Q: A methionine sits exposed on a strand of the mycobacterial lipoprotein LpqH, and a 67-residue minibinder is designed to cover it.

The target is: MSPVQPNQARVTFGTNDAGPFTGVGCETKDGLTTINIEGHLHTTIELTDGEAPAVKSVNIGEIGSDGPALVYVEGVSGTPVVATRDGKNYTVTGSGMASNSASTEPPVDTPFDVAVTCP

The starting binder is: MSEKEFEEILRKAGFTEIQVKGLKQFVLGLLGRVLANGPENEEAVKAARRELRKLFRRIEKRYREHQ

Computed backbone of the complex, before any changes:
């Protein structure tokens, strides 16, 4: 078991911060890497495996809760996102479909930024 | 249409399970916004409905292309 430092992740979208963080888990299966970031808002990222990963999905927070959430799905969300990988270090940046059940504003493409180190 | 029927449509469209979860949750959030705002907040309801139509159009396109 490898403990993960709380500060080995950054997850933001719009003015929201998903931290503080308590853990990171990464699993690669069938050519896809799934990154789960535990924290104030739970984040799940799905990437293709390899040195130039493509982003299949990003989920920050939970829709239906009282808090903010963001979703990106390849091919459905309007703006493409970019991922980088350097060893165990990943970044994912772009825009996703954000919502907040407490807000009357319509959901709009909202910039997000993720940096995470897999254990 | 039930939640399970919607999930099956998304799977048949070729989305991964994580993608299905995200899309389902976002649709439910938009629907909740429509219901919570009611007629006194017409602009918020219209915006949520517009986003739902855009989303379903994109899902439908993906479904047809995956068949």
């Amino acid at each position: 078991m490898s403990p993960v430092q709380p500060n080995q992740a950054r997850v933001t979208f719009g003015t929201n911060d998903a931290g503080p963080f308590t853990g990171v888990g990464c699993e690669t299966k069938d050519g896809l890497t799934t990154i789960n970031i535990e924290g104030h808002l739970h984040t799940t990222i799905e990437l293709t495996d390899g040195e130039a990963p493509a982003v299949k999905s990003v989920n920050i927070g939970e829709i239906g809760s009282d808090g903010p959430a963001l979703v990106y799905v390849e091919g459905v969300s309007g703006t493409p996102v970019v991922a980088t990988r350097d060893g165990k270090n990943y970044t994912v940046t772009g825009s996703g479909m954000a919502s907040n059940s407490a807000s009357t504003e319509p959901p709009v493409d909202t910039p997000f930024d993720v940096a995470v180190t897999c254990p | 249409m039930s939640e399970k029927e919607f999930e099956e449509i998304l799977r048949k469209a070729g989305f991964t399970e994580i993608q299905v979860k995200g899309l389902k949750q976002f649709v439910l959030g938009l629907l909740g916004r429509v219901l919570a705002n009611g007629p006194e907040n017409e602009e918020a309801v219209k915006a949520a409905r517009r986003e739902l139509r855009k989303l379903f159009r994109r899902i439908e396109k993906r479904y047809r292309e995956h068949q």

How do they meet?

A: Binder helices 2 and 3 cover that methionine, target M97, along with nearby strands and loops. All structures and binding effects here are computed, not measured. Each candidate makes substitutions in the baseline, the best binder so far, and is compared with it.

Q: Does Q19->Y, in helix 2, cost affinity?

A: Yes, a large loss is predicted. Binder Q19 hydrogen-bonds to the backbone of target K56 and rests against K56 and V73. Tyrosine yields no reliable complex, perhaps because its ring cannot reproduce that fit.

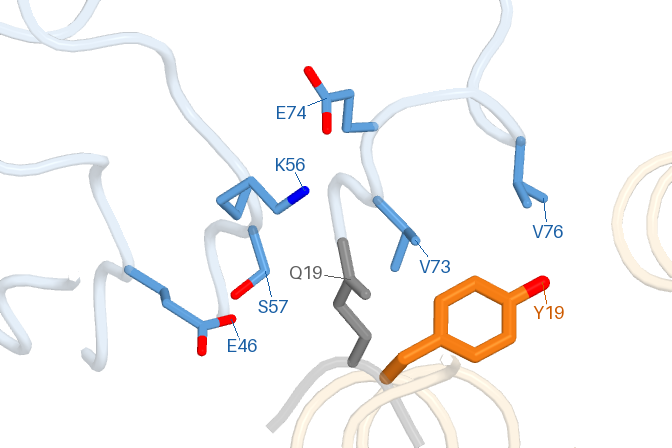
Q19->Y is overlaid on the baseline pose, with the old side chain gray, the new orange, and target residues, including K56 and V73, blue. Each close-up shows one of several predicted models, with close polar atoms joined by dashes; some don't hold up in repeat predictions, and the text doesn't count them.

Q: True or false: F15->V, in the loop before helix 2, would boost affinity.

A: False; predicted affinity falls sharply. Binder F15 lies against target V73 and V76, and the variant cannot be placed with confidence. Short, branched valine may suit this loop poorly.

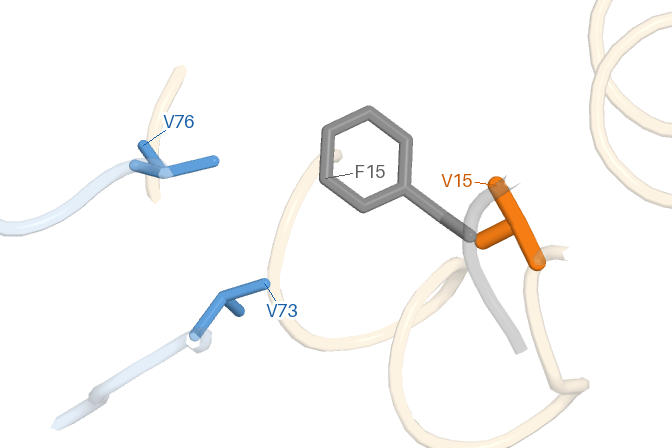
F15->V is shown beside target V73 and V76.

Q: Can A44->S, in helix 3, be regarded as beneficial?

A: No, it is predicted to be inconsequential. Alanine grazes target T104, while serine hydrogen-bonds to its backbone, possibly just replacing a bond to water.

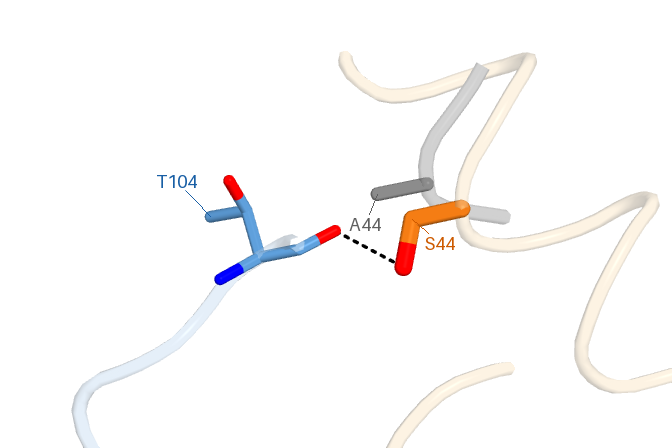
A44->S is shown beside target T104.

Q: True or false: with E51->S and R62->F, in helix 3, binding falls below the baseline's.

A: True, it is expected to bind less well. Serine largely gives up the packing on target P107. Phenylalanine trades a hydrogen bond to the target E74 backbone for contact with G75, and binder I59 meets target V76. Either substitution could be responsible.

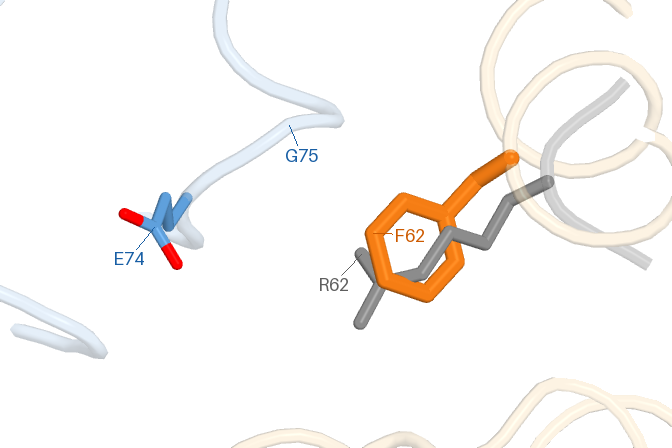
R62->F is shown with target E74 and G75.

Q: Would Q19->K with L23->R, in helix 2, outperform the baseline?

A: No, it is predicted to underperform badly, with no dependable pose. Both original residues touch target V73, so charges may be unwelcome there, and the glutamine's hydrogen bond may be missed.

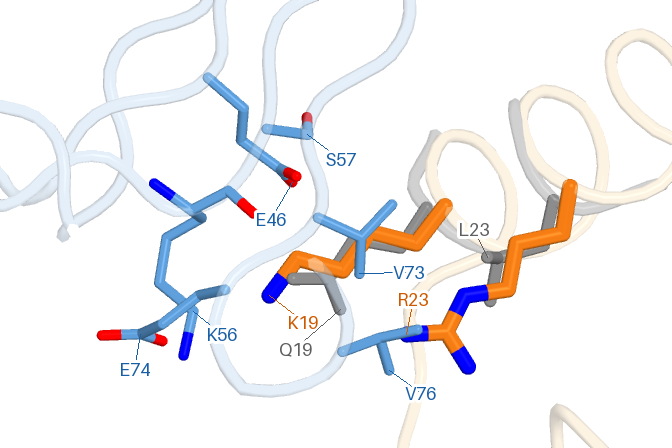
Q19->K and L23->R are overlaid on the baseline pose near target K56 and V73.

Q: Does the candidate with R33->V and N37->A, in helix 2, lose affinity?

A: No, computed affinity is preserved. Arginine hydrogen-bonds to the target backbone at N100, S103 and E105 and touches P107, while asparagine brushes T104. Neither replacement keeps steady contact, so the contacts leave the tie unexplained.

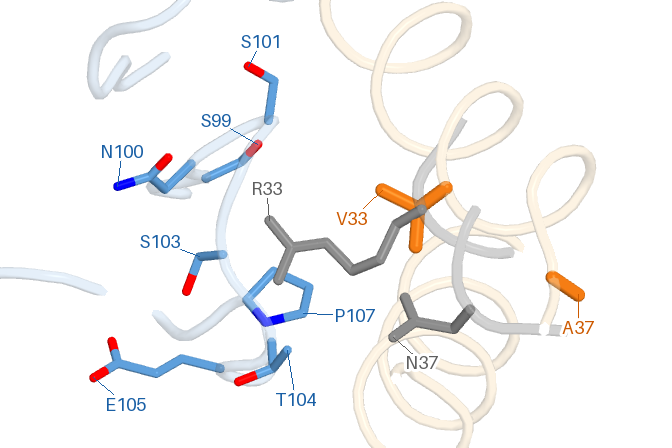
R33->V and N37->A appear with target N100, S103, T104, E105 and P107.

Q: True or false: I18->P in helix 2, with R58->M in helix 3, would boost affinity.

A: False; predicted affinity stays level. Proline keeps target E46, drops T34 and T44, and gains a backbone hydrogen bond to N59. Methionine touches target V76 without arginine's hydrogen bond. Binder F26 and L30 gain packing while F15 and A47 lose it, perhaps an even trade.

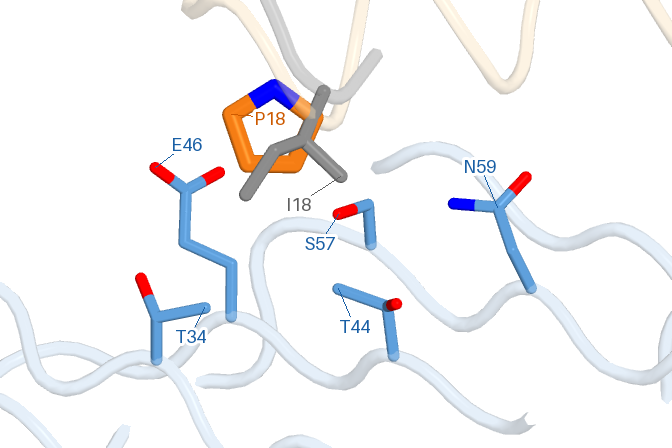
I18->P appears with target T34, T44, E46 and N59.

Q: Is the loop substitution T16->H beneficial?

A: No, it is predicted to be severely detrimental, leaving no trustworthy pose. Threonine nestles against target E46 and hydrogen-bonds to it, an arrangement the larger histidine may not fit.

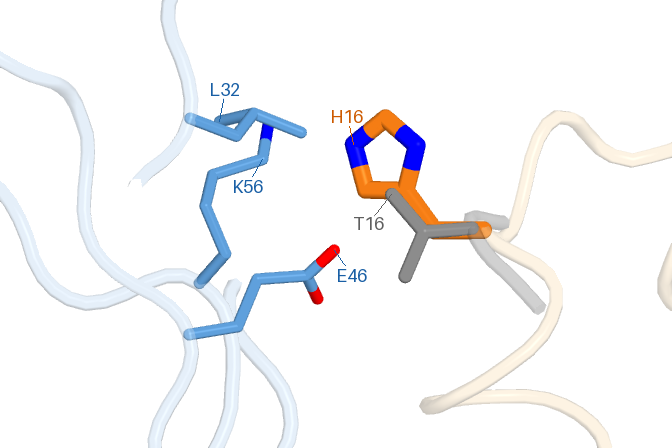
T16->H is overlaid on the baseline pose near target L32, E46 and K56.

Q: True or false: with R33->Y, the binder no longer matches the baseline's affinity.

A: False; it is predicted to bind better and becomes the baseline. Arginine's hydrogen bonds give way to packing along target T104, E105, P106 and P107, where the prolines plausibly suit an aromatic face. Binder N37 now hydrogen-bonds to the target T104 backbone, though binder A47 and E51 lose their proline contacts.

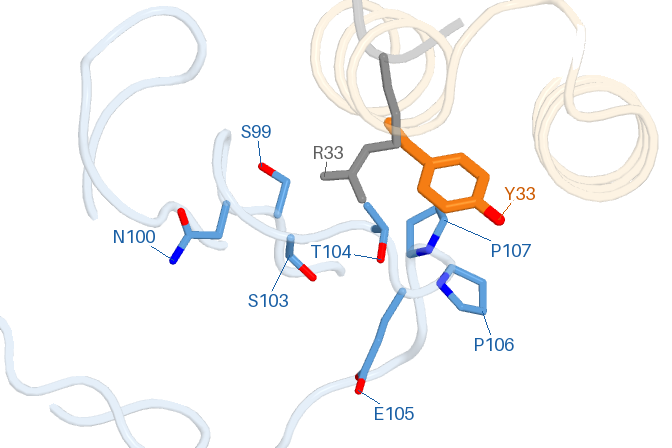
R33->Y appears with target T104, E105, P106 and P107.

Q: Would L30->M, in helix 2, outperform this baseline?

A: No, the two tie in the predictions. Leucine skims target M97 and P107; methionine settles against P107 without evident benefit.

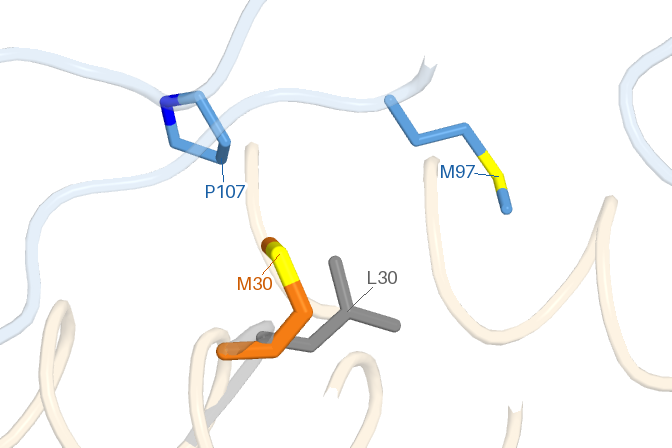
L30->M is drawn with target M97 and P107.

Q: Does the F15->M candidate lose affinity?

A: No, modelled affinity is preserved, although packing on target V73 and V76 dwindles to a light touch on V76. The ring thus seems dispensable, and valine's trouble may be its shape.

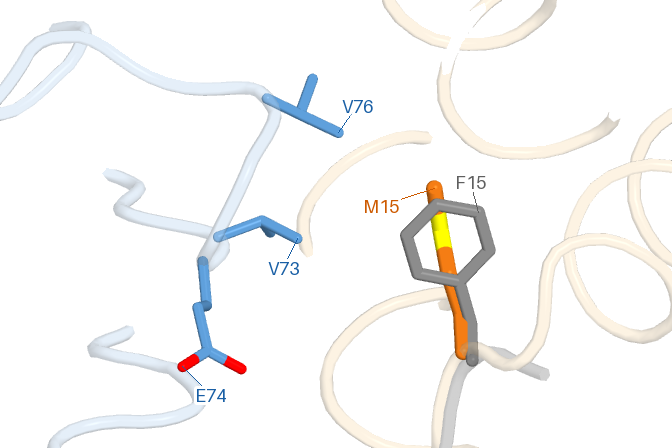
F15->M is drawn with target V73, E74 and V76.

Q: True or false: Q19->D would boost affinity.

A: False; predicted affinity plunges, and no convincing pose emerges. Aspartate is shorter and cannot donate a hydrogen bond to the target K56 backbone. Glutamine's reach and neutral amide may be what every replacement lacks.

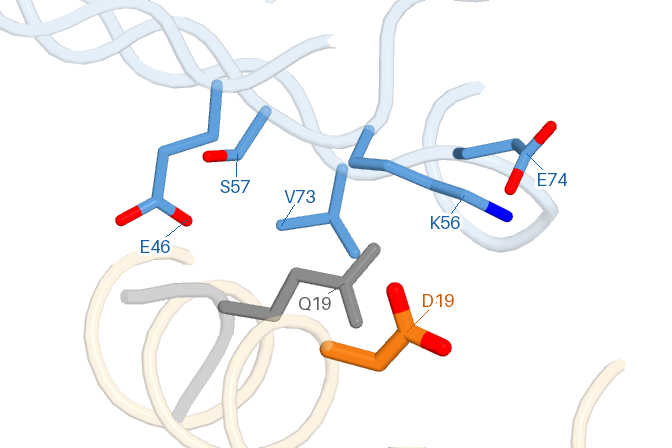
Q19->D is drawn with target E46, K56 and V73.

Q: Can I18->K with G29->E, both in helix 2, be considered beneficial?

A: No, the pair is predicted to be detrimental. Lysine keeps isoleucine's contacts with target T44 and E46. Glutamate presses on target M97 and S99, which glycine hardly reaches, possibly burying a charge. Contacts shift elsewhere too, with binder N37 losing target T104, and neither substitution is isolated.

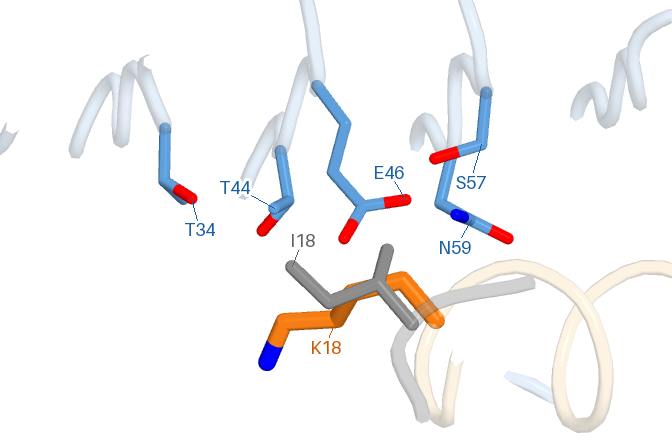
I18->K is shown near target T34, T44 and E46.

Q: True or false: with G29->M, the binder no longer binds as well as the baseline.

A: False; predicted binding is far better, making this the baseline. Glycine only grazes target I63, M97 and S99. Methionine packs against these and A69, L70, V71, A98 and P107, apparently filling a largely hydrophobic hollow.

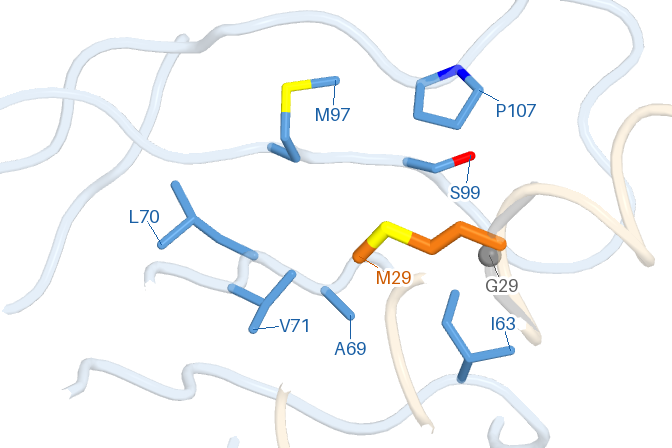
G29->M is shown among target I63, A69, V71, M97 and P107.

Q: True or false: L23->F with Y33->T would outperform the baseline.

A: False, it is expected to underperform by a wide margin. Phenylalanine retains leucine's contacts with target V73 and V76, but binder F15 loses them. Threonine keeps target P106 and P107 while losing T104 and E105. Crowding, reduced loop coverage or both could be responsible.

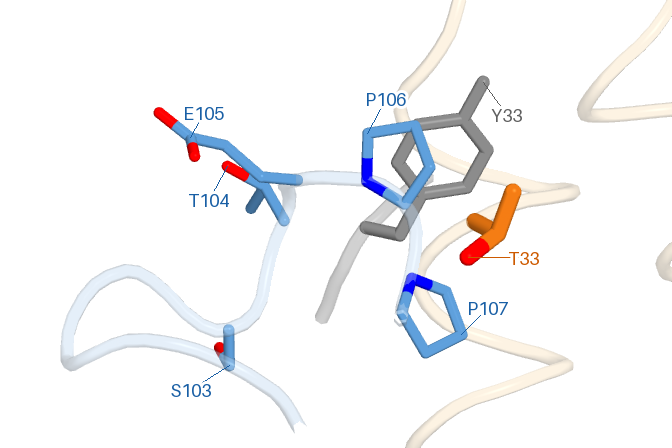
Y33->T is shown beside target T104, E105, P106 and P107.

Q: Does F26->L in helix 2, with A47->Y in helix 3, cost affinity?

A: No, predicted affinity rises, and both join the baseline. Leucine keeps phenylalanine's contacts with target V71 and M97. Where alanine has no steady contact, tyrosine lies against target P106 and hydrogen-bonds to the P107 backbone. That is suggestive, but the gain belongs to the pair.

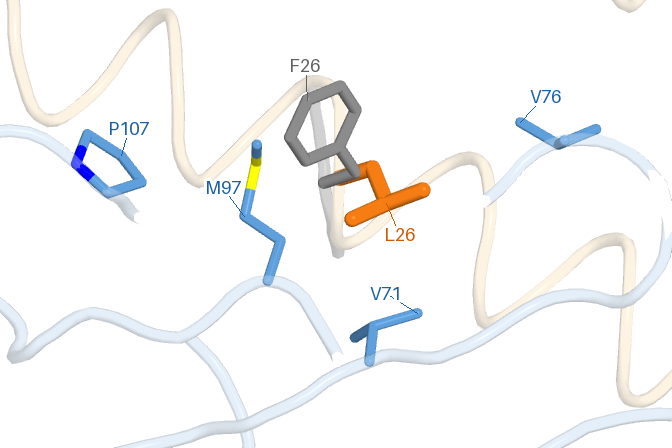
F26->L appears near target V71 and M97.

Q: True or false: Q25->G, in helix 2, would boost affinity.

A: False; computed affinity stays level. Glutamine packs against target I63 and hydrogen-bonds to its backbone, whereas glycine scarcely reaches it, so those contacts seem expendable.

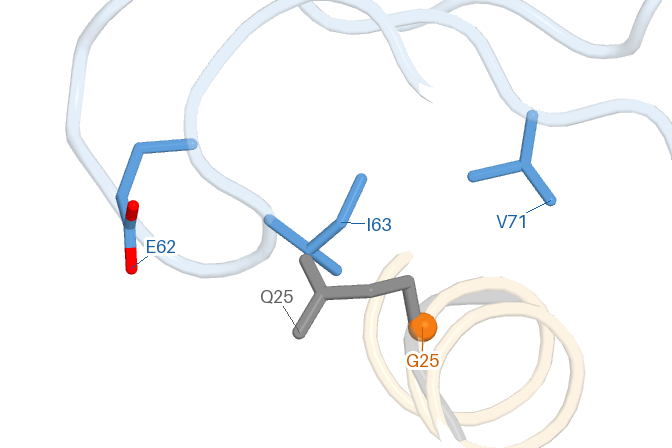
Q25->G appears near target E62, I63 and V71.

Q: Is I18->R beneficial for engaging the target?

A: No, it is predicted to make little difference. Arginine keeps target T44 and E46, loses T34 and forms a salt bridge with E46. Binder Q25 also loses its packing on target I63. Exposure to water may blunt the bridge's value.

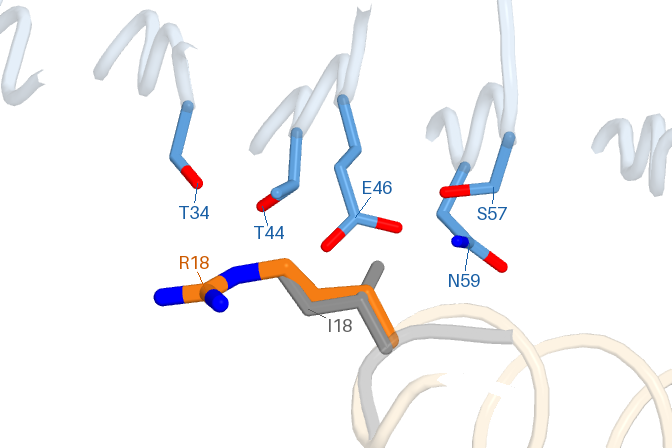
I18->R appears near target T34, T44 and E46.

Q: Which candidate is best overall?

A: The one carrying F26->L, G29->M, R33->Y and A47->Y, predicted to bind far better than the start, with a confidently modelled interface.

Its sequence is: MSEKEFEEILRKAGFTEIQVKGLKQLVLMLLGYVLANGPENEEAVKYARRELRKLFRRIEKRYREHQ

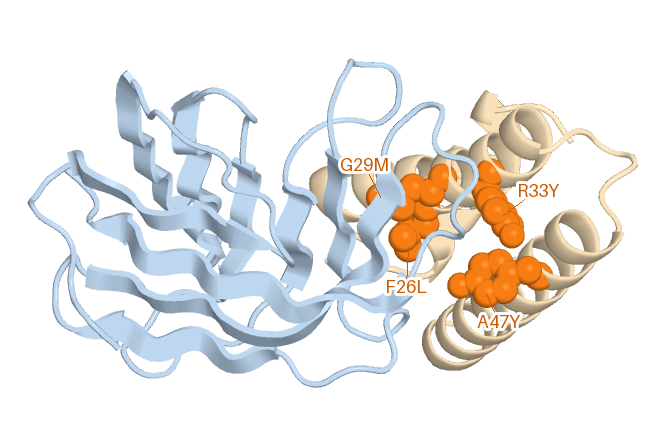
The final complex shows the target in pale blue and the binder in pale orange, with side chains that differ from the start as orange spheres.

Q: What does this target want from a binder?

A: The predictions favor a long hydrophobic side chain, methionine, at binder position 29, among target I63, V71 and M97, and tyrosine at binder 33 along the target loop from T104 to P107. They also favor leucine at binder 26 together with tyrosine at 47. At the other end, they favor keeping binder T16 and Q19, which hydrogen-bond to target E46 and the K56 backbone respectively, with phenylalanine or methionine at binder 15.

In the binder, they disfavor valine at 15, histidine at 16 and every tested replacement of Q19. The pairs L23->F with Y33->T, I18->K with G29->E, and E51->S with R62->F also fare poorly. An added hydrogen bond or salt bridge at the edge brings no predicted gain by itself; the clearest gains accompany broader packing against the target.